# A minibinder against a Cyanovirin-N domain-containing protein

The target was a Cyanovirin-N domain-containing protein from Agaricomycetes.

Target sequence: MSPNSFLLKLSTLALLTTCTIASPTTAEVQFDEVIPGPGLPTLASLGLTSADLHKPIPRATLATLTEVDPFMRKRWNNECQTWGLTSYINAVACYNYLNSLGSQDCGVDTNIIFCAVGSTYIGGSNVGGIPHTSSACVDVATGALWILNNCNIAGALVQGDAAAYGNGNLVVSIEAY

Starting binder sequence: MLSKEERKKERKKELKKLALTIKKLIRESGDPEEEFSFFQDAKLAIKEDNEEKFFKLFDKYWKKFKQ

Predicted structure:
């Protein structure tokens, strides 16, 4: 038996036994892990796995976003961006996480990452000129949903900024890391 | 030949390129929270048409990485 020839070559002979380093083996569909932001509940504490969060947004939920919230009025204008586009599917997983948190507090002093999946972040920024702002995480998720619905490119890529529902001081962002 | 509005759009493209350069440097330094925070602050400065704010932010990081 030899030394670690695996490390030096992708030996076609042995073959294809290559880089099980990634442990594809667990027979899992490859999906990016959903990583909660600081101070937010772990998936385990919620009885969830990352796979549970990689699910499409129900069509009925998407339909509710066509109406403009009049209370979002003049504090922030939601905006789509195209210079930090990221995975729509990964952003949906972060949306599903934040939406599952309901009334959990999602607070921000200046800028914070609420959720990361692969190279995708959903985060928050305080634009109110105040030391701290917070919203229920479900209201942060509603801002993210606006971005997902209005700023996607062919359901594949997305980037944008939108106020959390009912809180124009907290801007939700979806973008690439 | 460019209108004032077209020049403004081209200027914002230039600022965005500068921001992406810094964002990449922060990412390569391995600090994702700082990268996110920089990018939000840069986006806001560009949205406000506030080049003084933008270049204060840009110069802070450029000096740090240029050493």
């Amino acid at each position: 038996m030899s030394p670690n020839s695996f490390l030096l070559k992708l030996s076609t002979l042995a073959l294809l036994t290559t880089c099980t380093i990634a442990s594809p083996t667990t027979a899992e569909v490859q999906f990016d892990e959903v990583i909660p932001g600081p101070g937010l509940p772990t998936l385990a504490s919620l009885g969830l796995t990352s796979a549970d969060l990689h699910k499409p947004i129900p069509r009925a939920t998407l339909a509710t976003l066509t109406e403009v919230d009049p209370f979002m009025r003049k504090r922030w204008n939601n905006e789509c961006q195209t210079w930090g586009l990221t995975s729509y599917i990964n952003a949906v997983a972060c949306y599903n996480y934040l939406n599952s948190l309901g009334s959990q507090d999602c607070g921000v002093d200046t800028n914070i990452i609420f959720c990361a999946v692969g190279s995708t972040y959903i985060g928050g920024s305080n634009v109110g000129g105040i030391p701290h702002t917070s919203s229920a995480c479900v209201d942060v998720a509603t801002g993210a949903l606006w971005i997902l619905n209005n700023c996607n490119i062919a359901g594949a890529l997305v980037q944008g900024d939108a106020a959390a529902y009912g809180n124009g001081n907290l801007v939700v962002s979806i973008e690439a890391y | 030949m460019l209108s004032k509005e077209e020049r403004k759009k081209e200027r914002k493209k230039e600022l965005k390129k500068l921001a992406l350069t810094i964002k990449k440097l922060i990412r390569e330094s391995g600090d994702p929270e700082e990268e996110f925070s920089f990018f939000q602050d840069a986006k806001l400065a560009i949205k406000e048409d506030n080049e003084e704010k933008f270049f204060k932010l840009f110069d802070k990081y450029w000096k740090k990485f240029k050493q």

All structures and outcomes described here were computed, and none was measured by experiment.

## The target's strands and terminal Tyr177

Round 1 made Ala19Tyr in the binder's first helix and Phe36Ala and Lys47Ile in its second. Ala19 had touched target Trp83, and Phe36 had covered target strand residues Asn111, Ile112, Ile113, Tyr121 and Gly123. Lys47 had rested on target Trp76 and formed a salt bridge with Glu79. Predicted binding was far worse than that of the running best, the starting design. No reliable pose emerged; losing the Phe36 ring was one plausible cause among several.

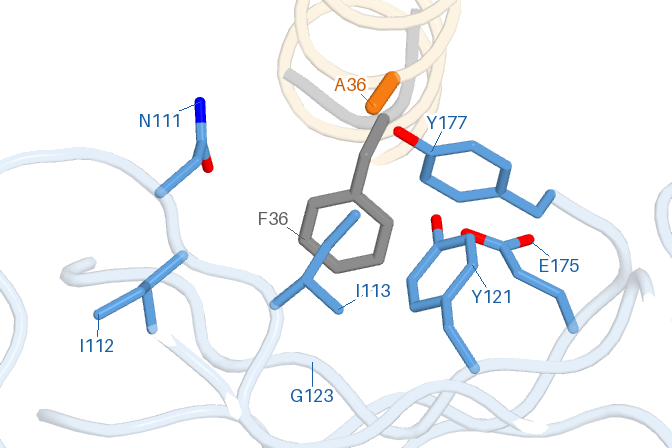
Phe36Ala, with the old side chain gray, the new one orange and target residues, including Ile112, Ile113 and Tyr121, blue. Throughout, dashed lines are the polar contacts of just the one model drawn; only those that persist from model to model count as bonds in the text.

Round 2 combined Arg27Ile and Gln40Leu. Binder Arg27, in the first helix, had lain against target Tyr177 and hydrogen-bonded to its backbone, while Gln40 had touched target Asn111 and bonded to Ser173 and Glu175. On this prediction, the pair would make binding much weaker. Ile27 made no lasting contact and Leu40 kept only Asn111, suggesting that hydrogen bonds had been surrendered for little hydrophobic return.

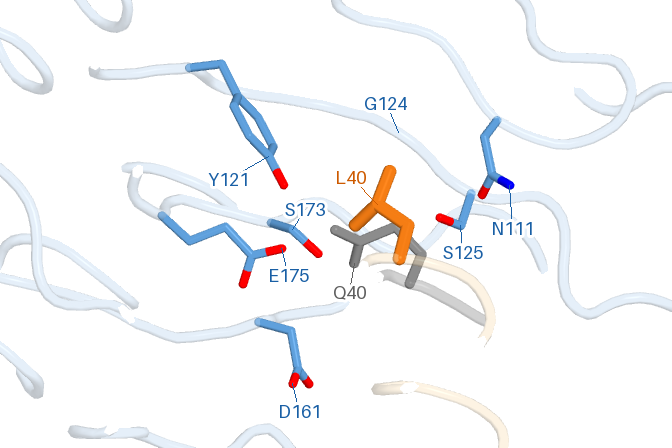
Gln40Leu beside target Asn111, Ser173 and Glu175.

Round 3 paired Lys23Leu with Phe36Trp. Binder Lys23 had hydrogen-bonded to the backbone of target Ala176, and Phe36 had occupied the strand patch around Ile112. In terms of modelled binding, this was a large step backward. Trp36 reached more of the target and bonded to the Ile112 backbone, but Leu23 lost contact. The missing lysine bond, the bulkier ring or both may have been responsible.

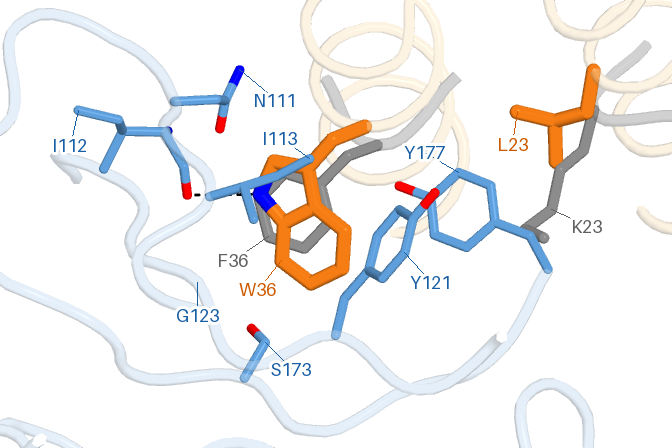
Phe36Trp and Lys23Leu with target Ile112, Tyr121 and Tyr177.

Round 4 made Lys23His and Lys43Arg. Binder Lys23 had held the backbone of target Ala176, while Lys43 had lain on target Trp83 and formed salt bridges with Asp161 and Glu175. Under these edits, the interface was expected to become much weaker. The binder could not be placed with confidence, so contacts offered no explanation.

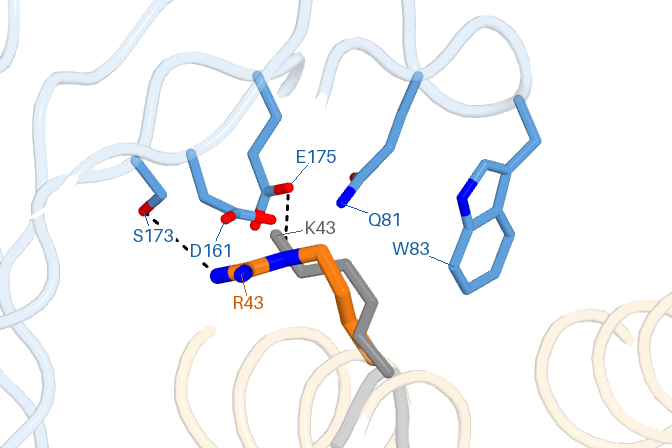
Lys43Arg near target Trp83, Asp161 and Glu175.

Round 5 added hydroxyl groups through Phe36Tyr and Phe39Tyr. Binder Phe36 had sat on the strand patch, and Phe39 against target Trp83 and Glu175. In silico, affinity declined sharply relative to the running best, still the starting design. The pose was uncertain, although burying a polar hydroxyl at either site could have been costly.

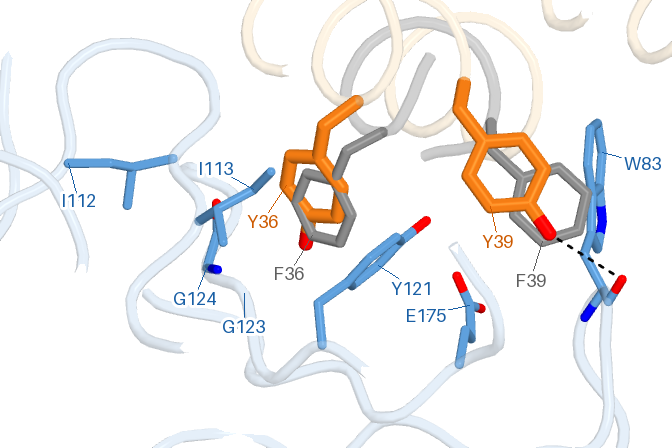
Phe36Tyr and Phe39Tyr with target Trp83, Ile112 and Tyr121.

## The Trp76 loop and the Asn111 strand

Round 6 exchanged basic residues through Arg27Lys and Lys47Arg. Binder Arg27 had engaged target Tyr177, and Lys47 target Trp76 and Glu79. Predicted binding was better than that of the running best, and both edits were carried forward. The old contacts survived, and Arg47 added a hydrogen bond to the backbone of target Asn77. Arginine's branched head can serve several acceptors, which may explain the gain, though neither edit was tested alone.

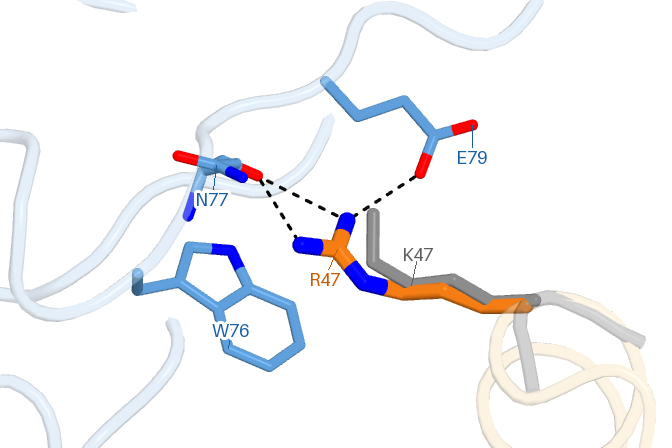
Lys47Arg beside target Trp76, Asn77 and Glu79.

Round 7 made only Glu33Gln, early in the binder's second helix, where the glutamate had touched target Ile113. On this prediction, the edit would make binding stronger, and it was kept. Gln33 hydrogen-bonded to the backbone of target Asn111 and Ile113, probably because an amide can donate hydrogen bonds where a carboxylate cannot.

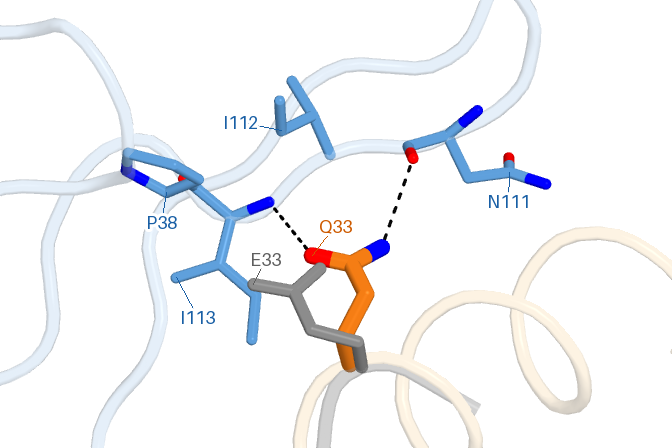
Glu33Gln alongside target Asn111, Ile112 and Ile113.

Round 8 combined Leu20Asp and Gln33Ile. Binder Leu20 had leaned on target Trp83, and Gln33 had bonded to the target's strand backbone. For computed binding, this was a major step backward. Asp20 made no stable contact, and Ile33 touched target Ile112 and Ile113 without hydrogen bonds. Replacing a hydrophobic partner of Trp83 with a charge was a likely contributor.

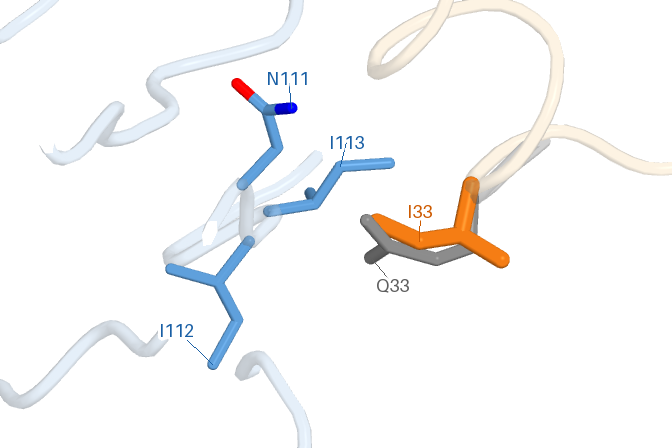
Gln33Ile alongside target Asn111, Ile112 and Ile113.

Round 9 made Pro32Arg, Gln40Asn and Leu44Phe along the binder's second helix. Pro32 had touched target Tyr121 and Tyr177, Gln40 target Asn111, Ser173 and Glu175, and Leu44 only target Trp76. Under these edits, the interface was predicted to become stronger, and all three joined the running best. Arg32 kept Tyr177, Asn40 kept the bonds to Ser173 and Glu175, and Phe44 spread from Trp76 to target Ser125, Val127, Asp161 and Val171. Binder Lys43 also gained contacts, including a bond to Ser173. The ring plausibly filled unused space, but its share of the gain was not isolated.

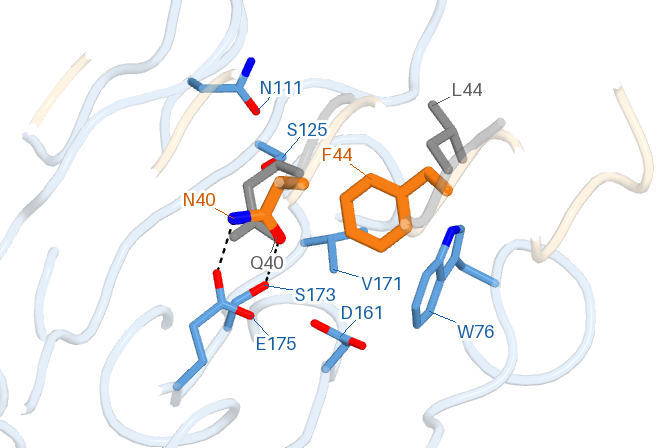
Gln40Asn and Leu44Phe with target Trp76, Val171, Ser173 and Glu175.

## Trp83 and the neighbouring strands

Round 10 made Lys16Arg, Glu35Asp and Lys56Glu. Binder Lys16 had touched target Trp83 and Glu35 target Tyr177, whereas Lys56, in the third helix, had no regular target partner. In silico, affinity was on par with the running best, which was retained. Arg16 and Asp35 kept the same partners and Glu56 stayed unengaged, suggesting tolerant positions.

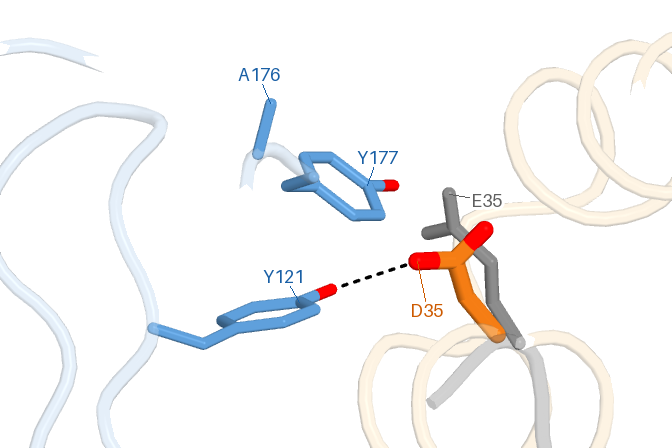
Glu35Asp near target Tyr121, Ala176 and Tyr177.

Round 11 tested Phe36Trp alone, replacing the binder ring on the strand patch. Predicted binding was worse than that of the running best. Trp36 kept the old partners and added target Ser173, so lost contacts did not explain the result. The larger ring may simply have fitted less well.

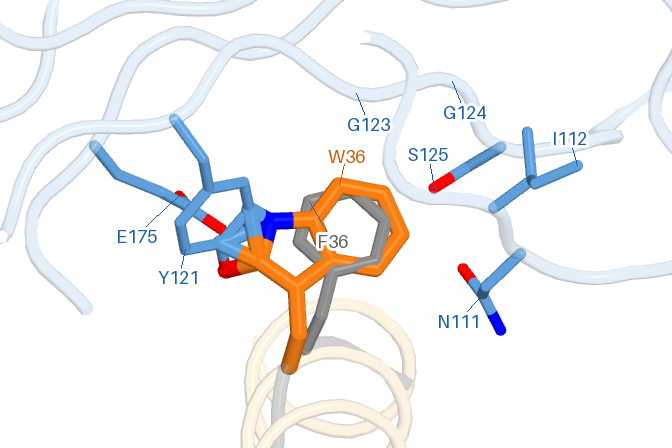
Phe36Trp against target Ile112, Tyr121 and Gly123.

Round 12 made Lys43Ser and Arg47Met. Binder Lys43 had paired with target Asp161 and Glu175, and Arg47 with target Glu79. On this prediction, binding would become much weaker. Ser43 touched only target Trp83 and Met47 only target Trp76. The loss of positive charges opposite these acids was the likely cause.

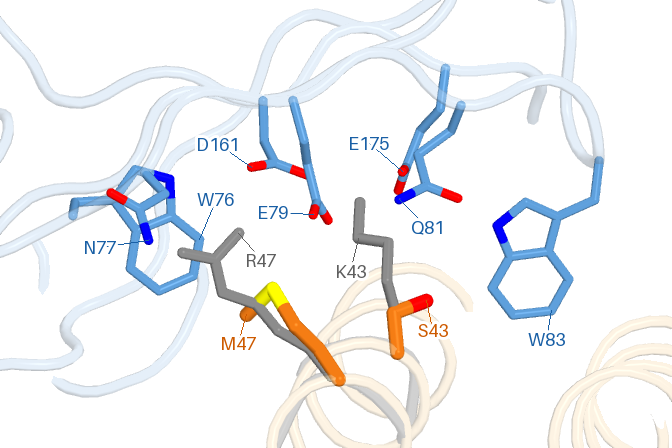
Lys43Ser and Arg47Met with target Glu79, Asp161 and Glu175.

Round 13 made Leu20Phe, where the binder's leucine had rested on target Trp83. In terms of modelled binding, it was a step backward. Phe20 still met Trp83, but binder Asn40 traded its bond to target Glu175 for one to Ser125, and Lys43 lost its bond to target Ser173. The added bulk perhaps shifted the binder enough to disturb this network.

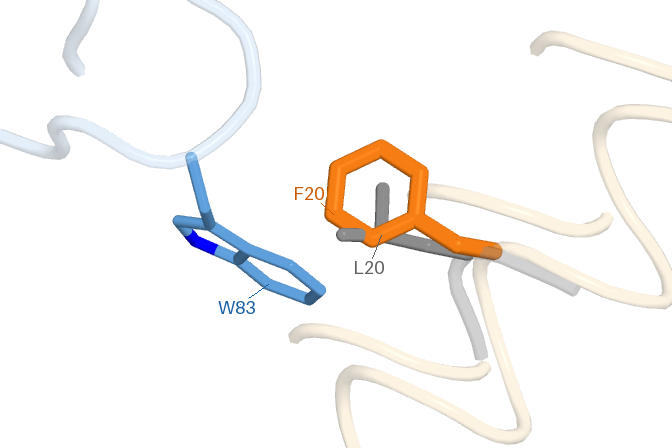
Leu20Phe beside target Trp83.

Round 14 restored a starting residue with Gln33Glu; the glutamine had bonded to the backbone of target Asn111 and Ile113. The interface was expected to become neither stronger nor weaker, and Gln33 stayed. Glu33 lost those bonds and merely touched Ile113. The amide's advantage in round 7 thus seemed to depend on the surrounding design, for reasons the contacts did not reveal.

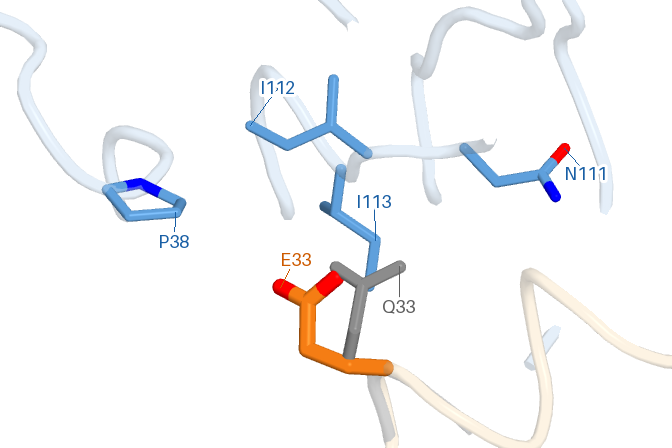
Gln33Glu alongside target Asn111, Ile112 and Ile113.

Round 15 combined Lys16Arg and Asp41Glu. Binder Lys16 had touched target Trp83, and Asp41 had hydrogen-bonded to target Asn111. Computed affinity was level with the running best, and neither edit was adopted. Both replacements kept their charge and partner, which probably explained the tolerance.

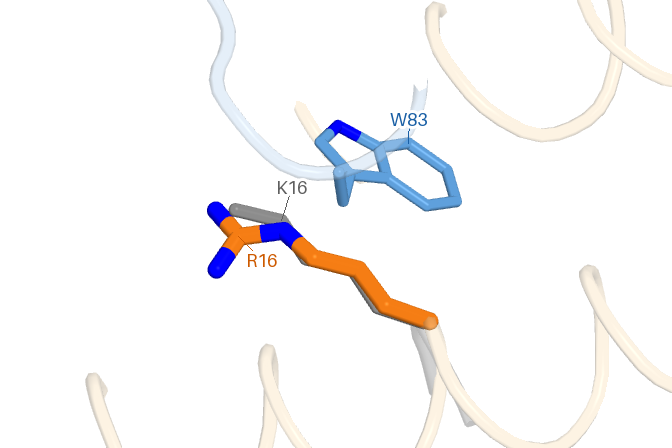
Lys16Arg beside target Trp83.

## From the Ile112 patch to Glu79

Round 16 made Phe36Arg and Ile46Lys. Binder Phe36 had covered the strand patch, while Ile46 had only grazed target Trp83. Predicted binding was far worse than that of the running best. Lys46 settled on Trp83, but Arg36 retained only target Ile113 and Tyr121, and the binder's first helix lost contacts. A charged chain probably suited this largely nonpolar patch poorly.

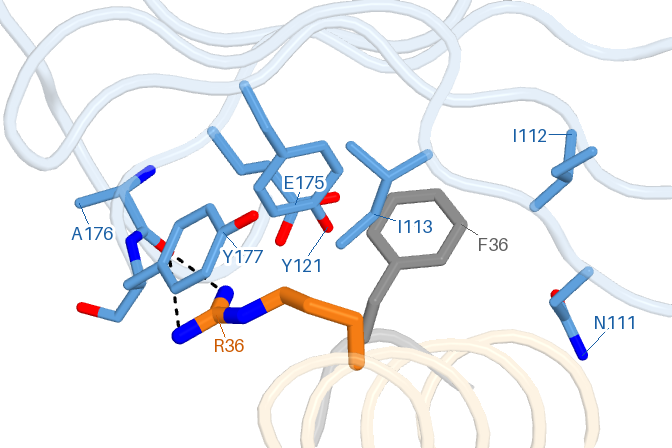
Phe36Arg with target Ile112, Ile113 and Tyr121.

Round 17 made Phe36Tyr, Phe39Thr and Arg47Asn. Binder Phe36 had lain on the patch, Phe39 on target Trp83 and Glu175, and Arg47 along target Trp76, Asn77 and Glu79. On this prediction, the edits would weaken binding greatly. Tyr36 bonded to the backbone of target Gly123 and Gly124, but Thr39 lost Glu175 and Asn47 scarcely reached Glu79. The new bonds apparently could not offset the lost packing and salt bridge.

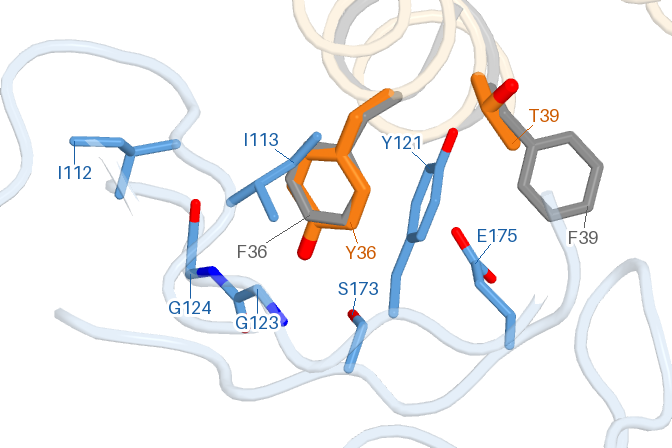
Phe36Tyr and Phe39Thr with target Gly123, Gly124 and Glu175.

Round 18 made Asp41Asn, Phe44Leu and Arg47Asn. Binder Asp41 had bonded to target Asn111, Phe44 had bridged target Trp76 and the strands, and Arg47 had held the target's Glu79 loop. For predicted binding, this was a large step backward. Asn41 kept its bond, but Leu44 touched only target Val127 and Asn47 just brushed Glu79. The smaller side chains probably left this end of the interface poorly anchored.

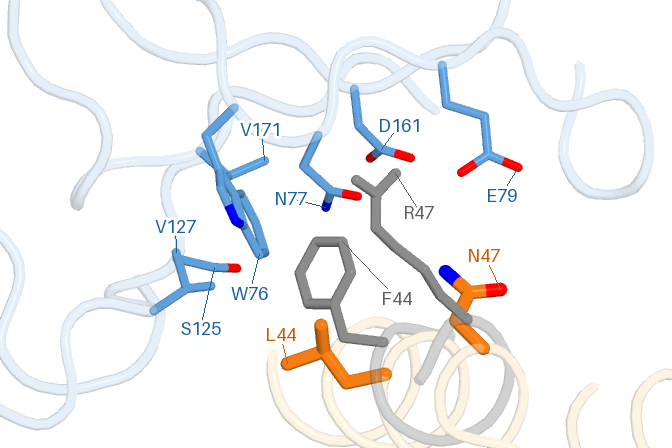
Phe44Leu and Arg47Asn with target Trp76, Glu79 and Val127.

## The interface as a whole

The best design came from round 9 and carried Arg27Lys, Pro32Arg, Glu33Gln, Gln40Asn, Leu44Phe and Lys47Arg. It was predicted to bind far better than the start, with a confidently modelled interface.

Final binder sequence: MLSKEERKKERKKELKKLALTIKKLIKESGDRQEEFSFFNDAKFAIREDNEEKFFKLFDKYWKKFKQ

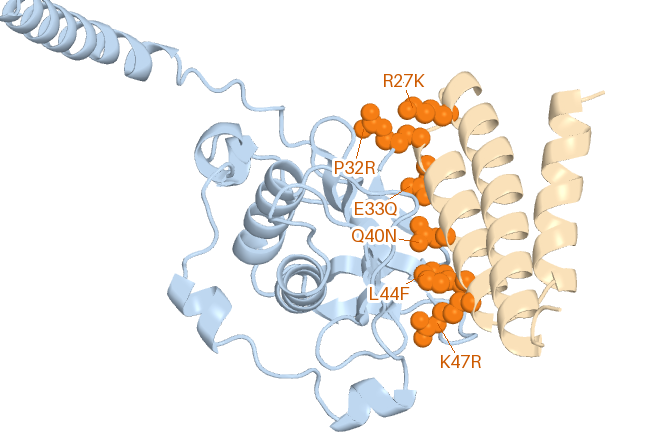
The final complex, with the target pale blue, the binder pale orange and side chains that differ from the start as orange spheres.

The predictions favored an interface carried mainly by the binder's second helix. Phe36 suited the target's Ile112 patch, Phe39 lay against target Trp83, and Phe44 spanned target Trp76 and Val171. Long basic side chains faced the target's acids, with Lys43 at Asp161 and Glu175 and Arg47 at Glu79. An amide at position 40 bonded to target Ser173 and Glu175, while one at 33 helped in only one of two backgrounds. The first helix contributed leucine at 20 against target Trp83 and basic donors at 23 and 27 for the target's terminal backbone.

Conservative edits at binder positions 16, 35 and 41 were tolerated. The predictions disfavored larger side chains at 20 and 36, and every design that replaced Phe36 fared worse, even when it gained contacts. On the less direct evidence of combined edits, they also argued against removing the positive charges at 43 and 47, placing an acid at 20, or exchanging hydrogen-bonding side chains for hydrophobic ones.